Tuning a nanobody against ribosome-binding factor A

The surface this nanobody covers on ribosome-binding factor A, from a Phycisphaerae bacterium, runs from a helix through a loop to a strand and the loop beside it. It offers leucine side chains to pack against and exposed backbone for hydrogen bonds. Every structure and outcome here is a model's prediction, not a measurement.

Target sequence: MSIRTEKIGSLIRRIVSETLLREVSDPRIDGLVSITKVEVTADLREARVYVSLLGNKNPAPTVLEGLRSATHRFHRELKEQLTMRTVPHVSFHLDESLKKEADVLRKIDEAMGRVPPSEAADDPVADKD

Starting nanobody: QVQLQESGGGLVQAGGSLRLSCAASGTIIIIAQTGWYRQAPGKEREFVATIVRNRPTSYADSVKGRFTISRDNAKNTVYLQMNSLKPEDTAVYYCAVLPSALSPNVYWGQGTQVTVSS

Backbone model:
Amino acid sequence: MSIRTEKIGSLIRRIVSETLLREVSDPRIDGLVSITKVEVTADLREARVYVSLLGNKNPAPTVLEGLRSATHRFHRELKEQLTMRTVPHVSFHLDESLKKEADVLRKIDEAMGRVPPSEAADDPVADKD
Amino acid sequence: QVQLQESGGGLVQAGGSLRLSCAASGTIIIIAQTGWYRQAPGKEREFVATIVRNRPTSYADSVKGRFTISRDNAKNTVYLQMNSLKPEDTAVYYCAVLPSALSPNVYWGQGTQVTVSS
């Protein structure tokens, strides 16, 4: 990825994040949402927006459909805030980073004795207290 | 950076009420995305409620109609009002905050114990 596509990706990430919190109200988008990265194609025609979800009542595909239904809002904000003649088309993709973080914190709390161990198989080689 | 302090837990009889507070401090004044999660003995941490600007509040089916999440921006605090409490609501309750959609990590509080006796 070139320095130019990285800079455009970072700008898109900021714009999409702000738009999501300020203007998008679709009830399918529930829980906590992070825009973890944006990958822009070399021809600058497409931007792959990776989202991570936590605390979602709706399954991830439903949340992604909610994001996709707001594509016109994201595109409008990109047109207004980027100095490009043609802005990249945005697509949304799942990233599991927030779920992985929550699972690590649960394992730490269990190892430190703050909460009872889960019945689910965890790291059986974790250090004992 | 965000520092979170939960309070308001305790022992209560079934049918009773508690109000949990999650106060954010440090350099971040506005909490953009906040949720309450709980972990009961022998279970995984589960979703309870979320409050995010511009979206409807969301609740787990098991608490809908009994719990209300709310925000006081002046105090930089999020609340969980828990009514009609049941023994099944017994858990450690955690608040979780994403200060913005750019945040790479969720900030978790230390938890507050809620115990509902029959």

Residues are numbered sequentially along each chain, not by an antibody scheme. Of the binder's three CDR loops, CDR1 sets Q33 against target L21 and L32, CDR2 reaches the target's backbone with N54 and R55, and CDR3 lays A101 and L102 along the helix. Framework residues Y37 and F47 cover the region around target G55. Each variant is built on the best design so far, the incumbent, and compared with it.

Is the R53K+R55W+L98M+L102A variant a stronger or weaker binder than the starting design? Prediction: weaker. The tryptophan spreads across target L20, L21 and V33, and the methionine reaches more of the strand, but the alanine gives up leucine's packing on target R13, R14 and S17. Binder position 53 stays peripheral. Lost helix packing may outweigh the gains, though no single mutation can be blamed.

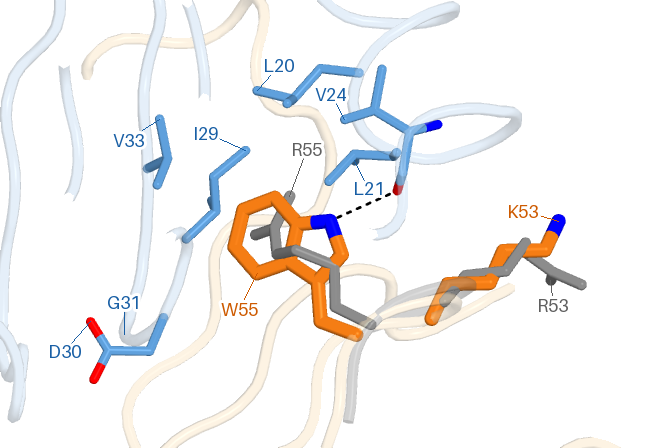
R55W and R53K near target L20, L21 and I29, with old side chains gray, new ones orange and target residues blue. Throughout, dashed lines are the polar contacts of just the one model drawn; a bond that most other predictions lack is treated as absent in the text.

Is binding to the target lower or higher after T34V+T50S+S103T+V106P? Prediction: higher. The serine hydrogen bonds to the backbone of target G31, where threonine only packed, and binder R55 gains a bond to the backbone of target L20. The proline loses valine's packing on target L54 and L98 and its backbone bond to target E101, while the other two mutations change little. The new hydrogen bonds may account for the gain. All four mutations carry forward.

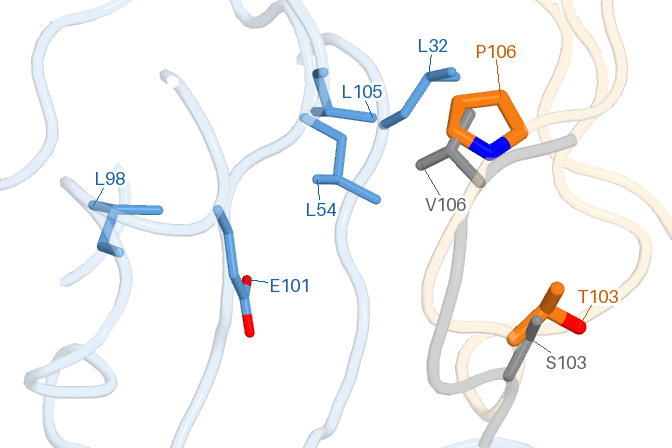
V106P and S103T with target L54, L98, E101 and L105.

If S50F+S58D+A101L+P104L goes into the binder, is the complex more or less stable? Prediction: far less stable. The three larger hydrophobic side chains all find extra contacts, but the pose shifts and binder Q33 comes off target L21. The aspartate pairs with target K57 while sitting near the like charge of target D30. Crowding and repulsion are both plausible causes.

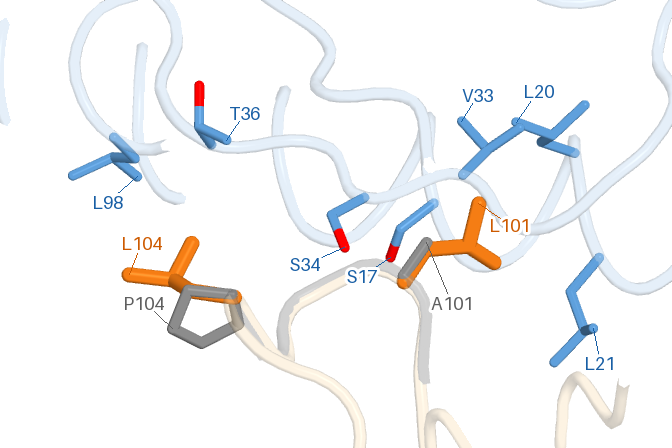
A101L and P104L with target S17, L21, T36 and L98.

Does I28T make a stronger or weaker binder than the incumbent? Prediction: stronger. Neither isoleucine nor the smaller, more polar threonine makes a lasting target contact from this CDR1 position. Elsewhere, binder S50 settles against target G31, but the contacts do not really explain the improvement. I28T is kept.

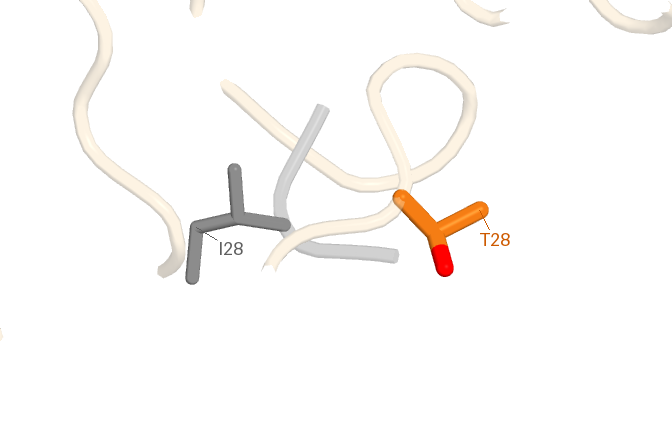
I28T, with no target residue close enough to draw.

Does binding fall or rise with P104I? Prediction: it rises. Proline at this CDR3 position only grazes target S34, whereas isoleucine rests against target T36. Its branched hydrocarbon side chain probably reaches a part of the strand that the compact ring cannot, and threonine has a methyl group to meet it. P104I joins the incumbent.

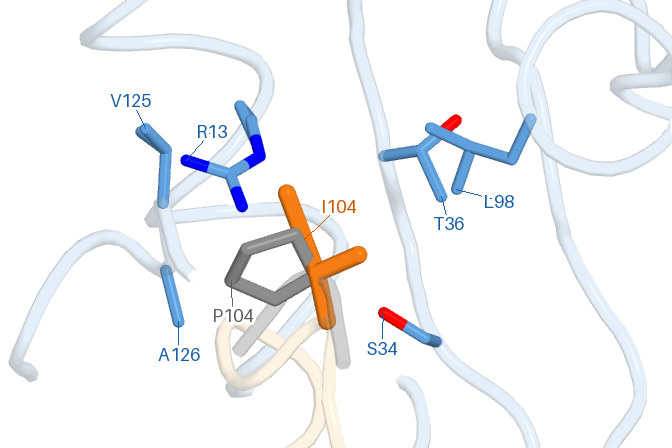
P104I with target S34, T36 and L98.

Would P106N leave the complex more or less stable? Prediction: much less stable. Both side chains lie against target L54 from CDR3, and the only other change is that binder K64 comes near the like charge of target K57. A polar amide may be a poor partner for leucine, although the contacts alone hardly account for so large a drop.

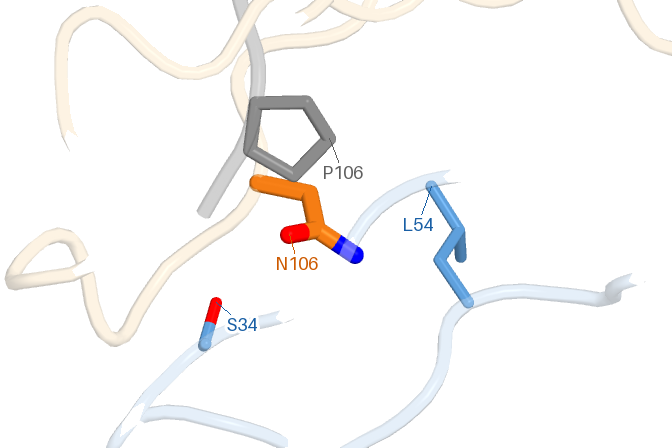
P106N with target S34 and L54.

Is the S100N variant a stronger or weaker binder? Prediction: neither, about on par with the incumbent. Serine and asparagine both just brush target L21, so this CDR3 side chain seems to contribute little. Binder R53 picks up a hydrogen bond to the backbone of target L21 without evident benefit, and the serine stays.

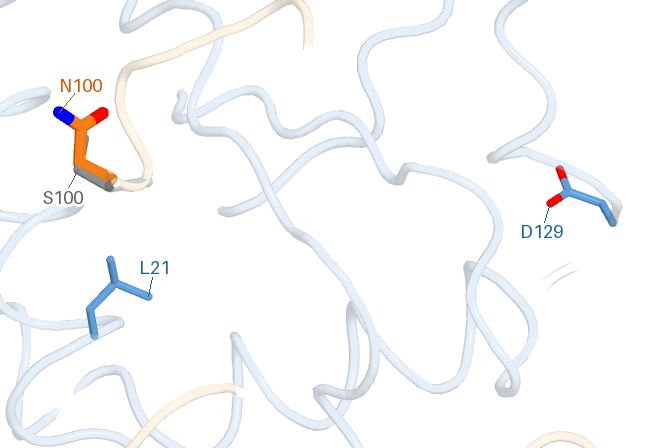
S100N with target L21 and D129.

Is binding lower or higher after R55S? Prediction: lower. From CDR2, the arginine hydrogen bonds to the backbone of target L20, V24 and I29 and lies against target S25 and I29. Serine retains only a glancing contact with target S25, and binder P56 loses its hold on target P27. Arginine's length and multiple donors appear well matched to this loop's exposed carbonyls.

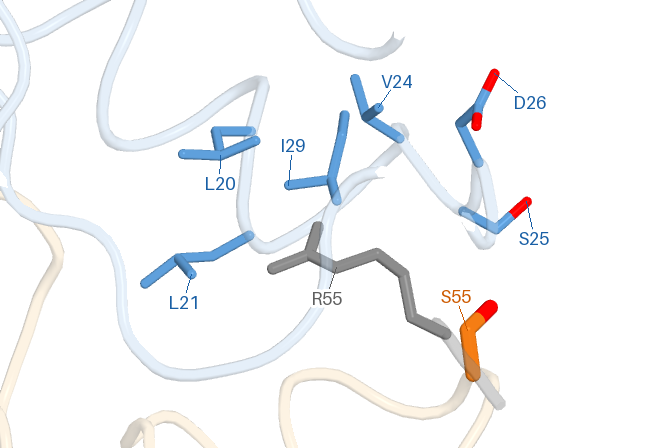
R55S with target L20, V24, S25 and I29.

With N54Q in the binder, is the complex more or less stable? Prediction: about equally stable. The CDR2 asparagine bonds to the backbone of target L21 and R22, while the longer glutamine merely skims them. Those bonds seem to be worth little, perhaps because water can replace them. The incumbent is unchanged.

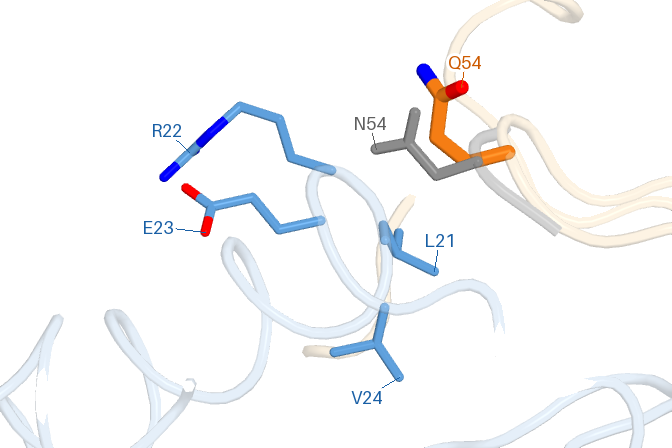
N54Q with target L21, R22, E23 and V24.

Does P106A give a stronger or weaker binder? Prediction: neither, roughly level. Alanine sits against target L54 just as proline does, so the ring looks dispensable. Set beside the asparagine result, this suggests that a compact nonpolar group is what suits the leucine. Proline remains in place.

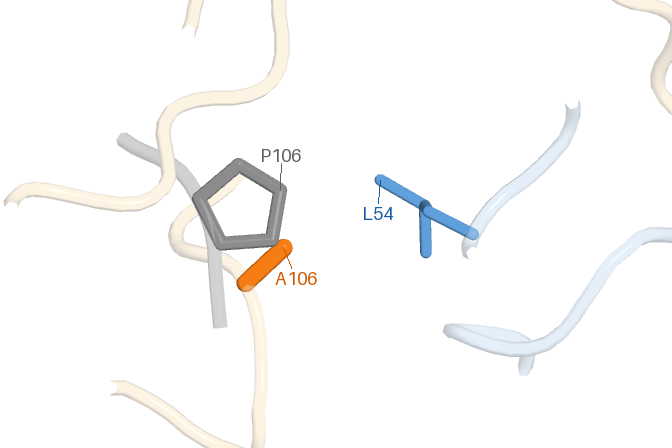
P106A beside target L54.

Does binding go down or up after P56M+L98V+L102Q+P106M? Prediction: far down. In the incumbent, these four binder residues pack, respectively, against target P27, L32, the helix at R13, R14 and S17, and L54. The variant cannot be placed reliably on the target, so its contacts are unknown. Disturbing four packing sites together may simply be too much.

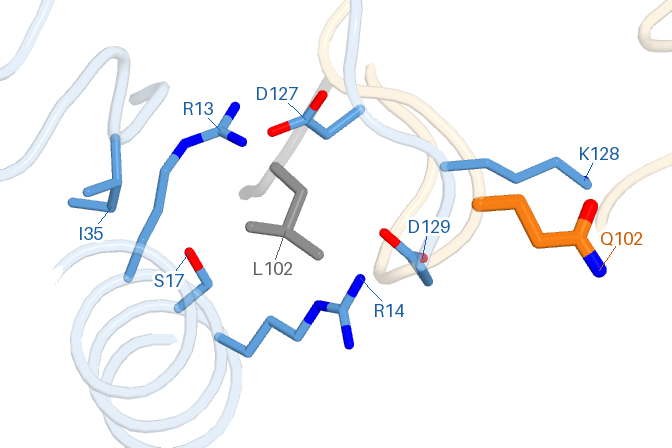
L102Q near target R13, R14 and S17, with the variant laid onto the incumbent's pose.

If the binder takes V34M+S50T+T103S+I104P, is the complex more or less stable? Prediction: far less stable. Three of these restore starting residues, removing the hydrogen bond to target G31 and the packing on target T36 but preserving the backbone bond to target S34. The methionine, like valine, hardly reaches target L32. The pose moves, and binder Y37 and F47 lose contacts. Undoing P104I, which helps on its own, probably explains part of the loss.

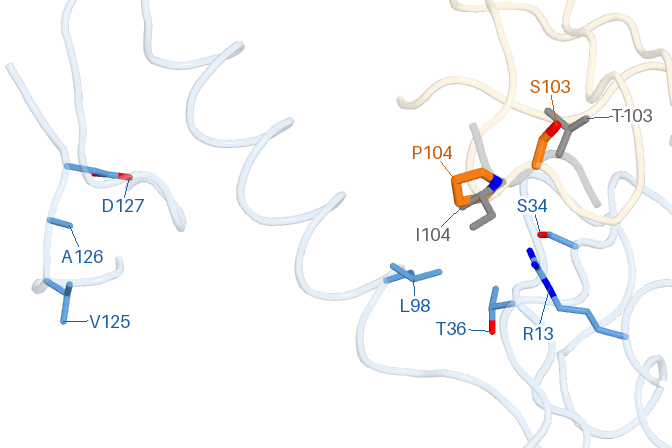
I104P and T103S with target S34, T36 and L98.

Is the A96F variant a stronger or weaker binder than the incumbent? Prediction: much weaker. At the base of CDR3, alanine is in faint contact with target L32 and L54. Phenylalanine presses on target L32, but the binder shifts, pulling its Y37 off target G55 and its F47 off target N56. The ring probably acts as a wedge, and new contacts from binder Y37 to target E101 and L105 do not compensate.

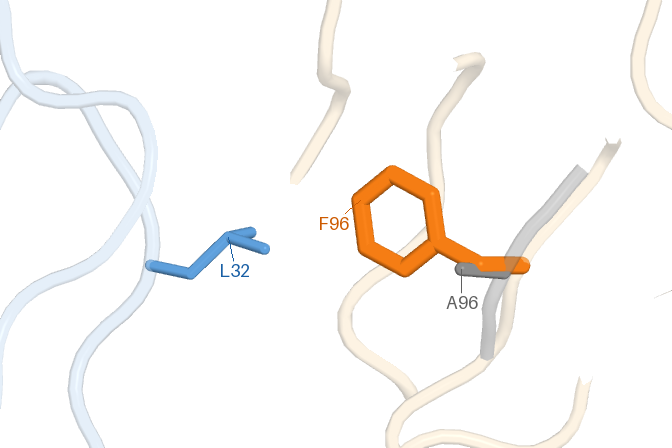
A96F beside target L32, with the old binder laid onto the new pose.

Is binding lower or higher after R53G+Y59P+S100N+T103I? Prediction: far lower. The mutated positions lose little directly, and the proline even adds a backbone hydrogen bond to target K57. Yet the pose changes, binder N54 loses both its bonds, and binder F47 leaves target N56. Since S100N alone is neutral, suspicion falls on glycine and proline reshaping CDR2, or on the bulkier isoleucine in CDR3.

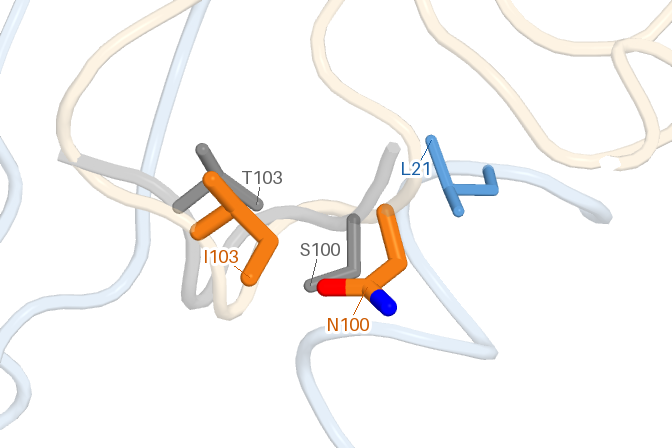
T103I and S100N with target L21, the old binder laid onto the new pose.

Would N54R make the complex more or less stable? Prediction: about equally stable. Arginine keeps the bond to the backbone of target R22 and adds packing there, but drops the bond to target L21. As with glutamine, this position appears tolerant of longer polar side chains. The mutation is not kept.

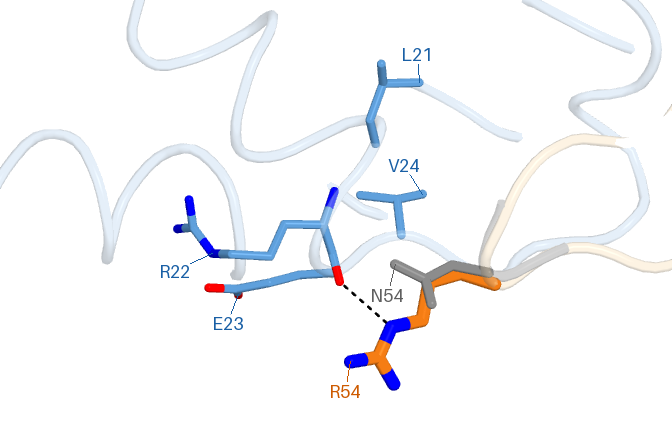
N54R with target L21, R22, E23 and V24.

Does S50R yield a stronger or weaker binder? Prediction: much weaker. The CDR2 serine fits closely against target G31 and bonds to its backbone. Arginine bonds to the backbone of target D30 instead and spreads over target D30 to L32, while the pose shifts and binder Y37, F47 and S58 each lose a contact. The space probably suits only a small residue.

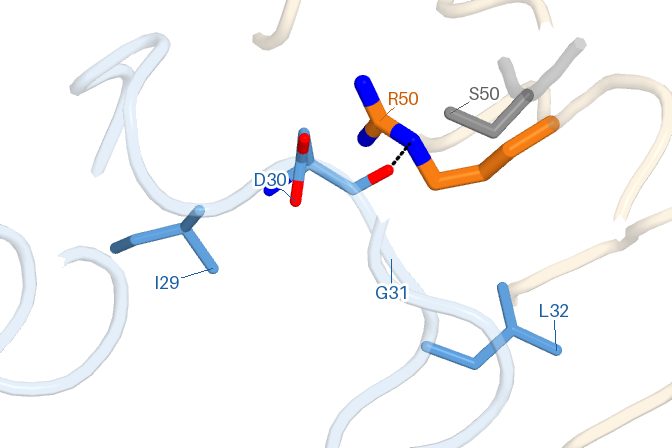
S50R with target I29, D30, G31 and L32.

Does binding fall or rise with A101I? Prediction: it falls. The CDR3 alanine nestles against target S17 and L21 while its backbone pairs with that of target I35. Isoleucine keeps only the first of these contacts, and binder R55 and P56 lose their links to target V24 and P27. The branched side chain likely holds the binder's main chain away from the strand.

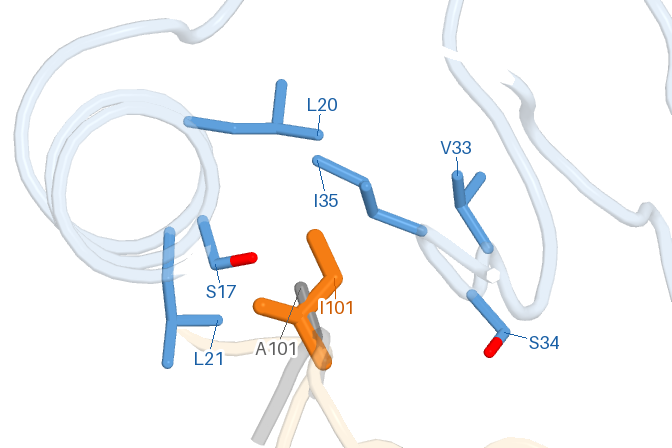
A101I with target S17, L21 and I35.

The best design overall is I28T+T34V+T50S+S103T+P104I+V106P. It is predicted to bind far better than the starting nanobody, and its interface is modelled with confidence.

Final sequence: QVQLQESGGGLVQAGGSLRLSCAASGTTIIIAQVGWYRQAPGKEREFVASIVRNRPTSYADSVKGRFTISRDNAKNTVYLQMNSLKPEDTAVYYCAVLPSALTINPYWGQGTQVTVSS

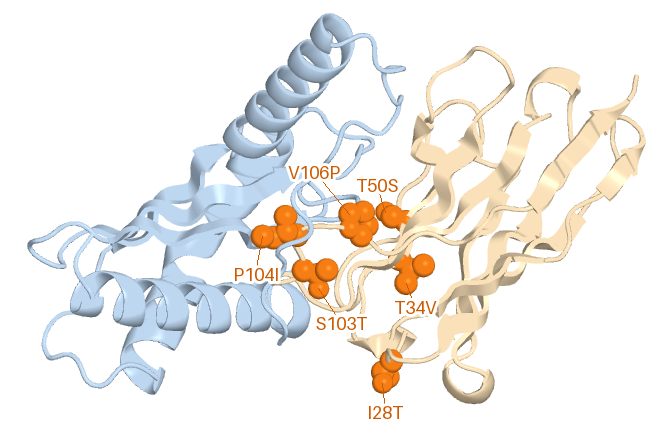
The whole final complex, with the target pale blue, the binder pale orange and side chains that differ from the start as orange spheres.

So what does this target want from a binder? The predictions favor hydrogen bonds to its exposed backbone, supported by modest hydrophobic packing. On the binder, that means a long arginine at 55 for the loop after the helix, a small serine at 50 against target G31, and an alanine at 101 that lets the main chain pair with target I35. They also favor isoleucine at 104 over target T36 and compact, nonpolar proline or alanine at 106 beside target L54. Binder Q33, Y37, F47, L102 and W108 complete the main packing, although none is tested alone, while positions 54 and 100 tolerate the polar swaps tried.

The predictions argue against shortening binder R55, placing asparagine at 106, or adding bulk at 50, 96 or 101. A larger side chain at those close-fitting sites can gain contacts of its own, but in these models it costs contacts elsewhere in the interface.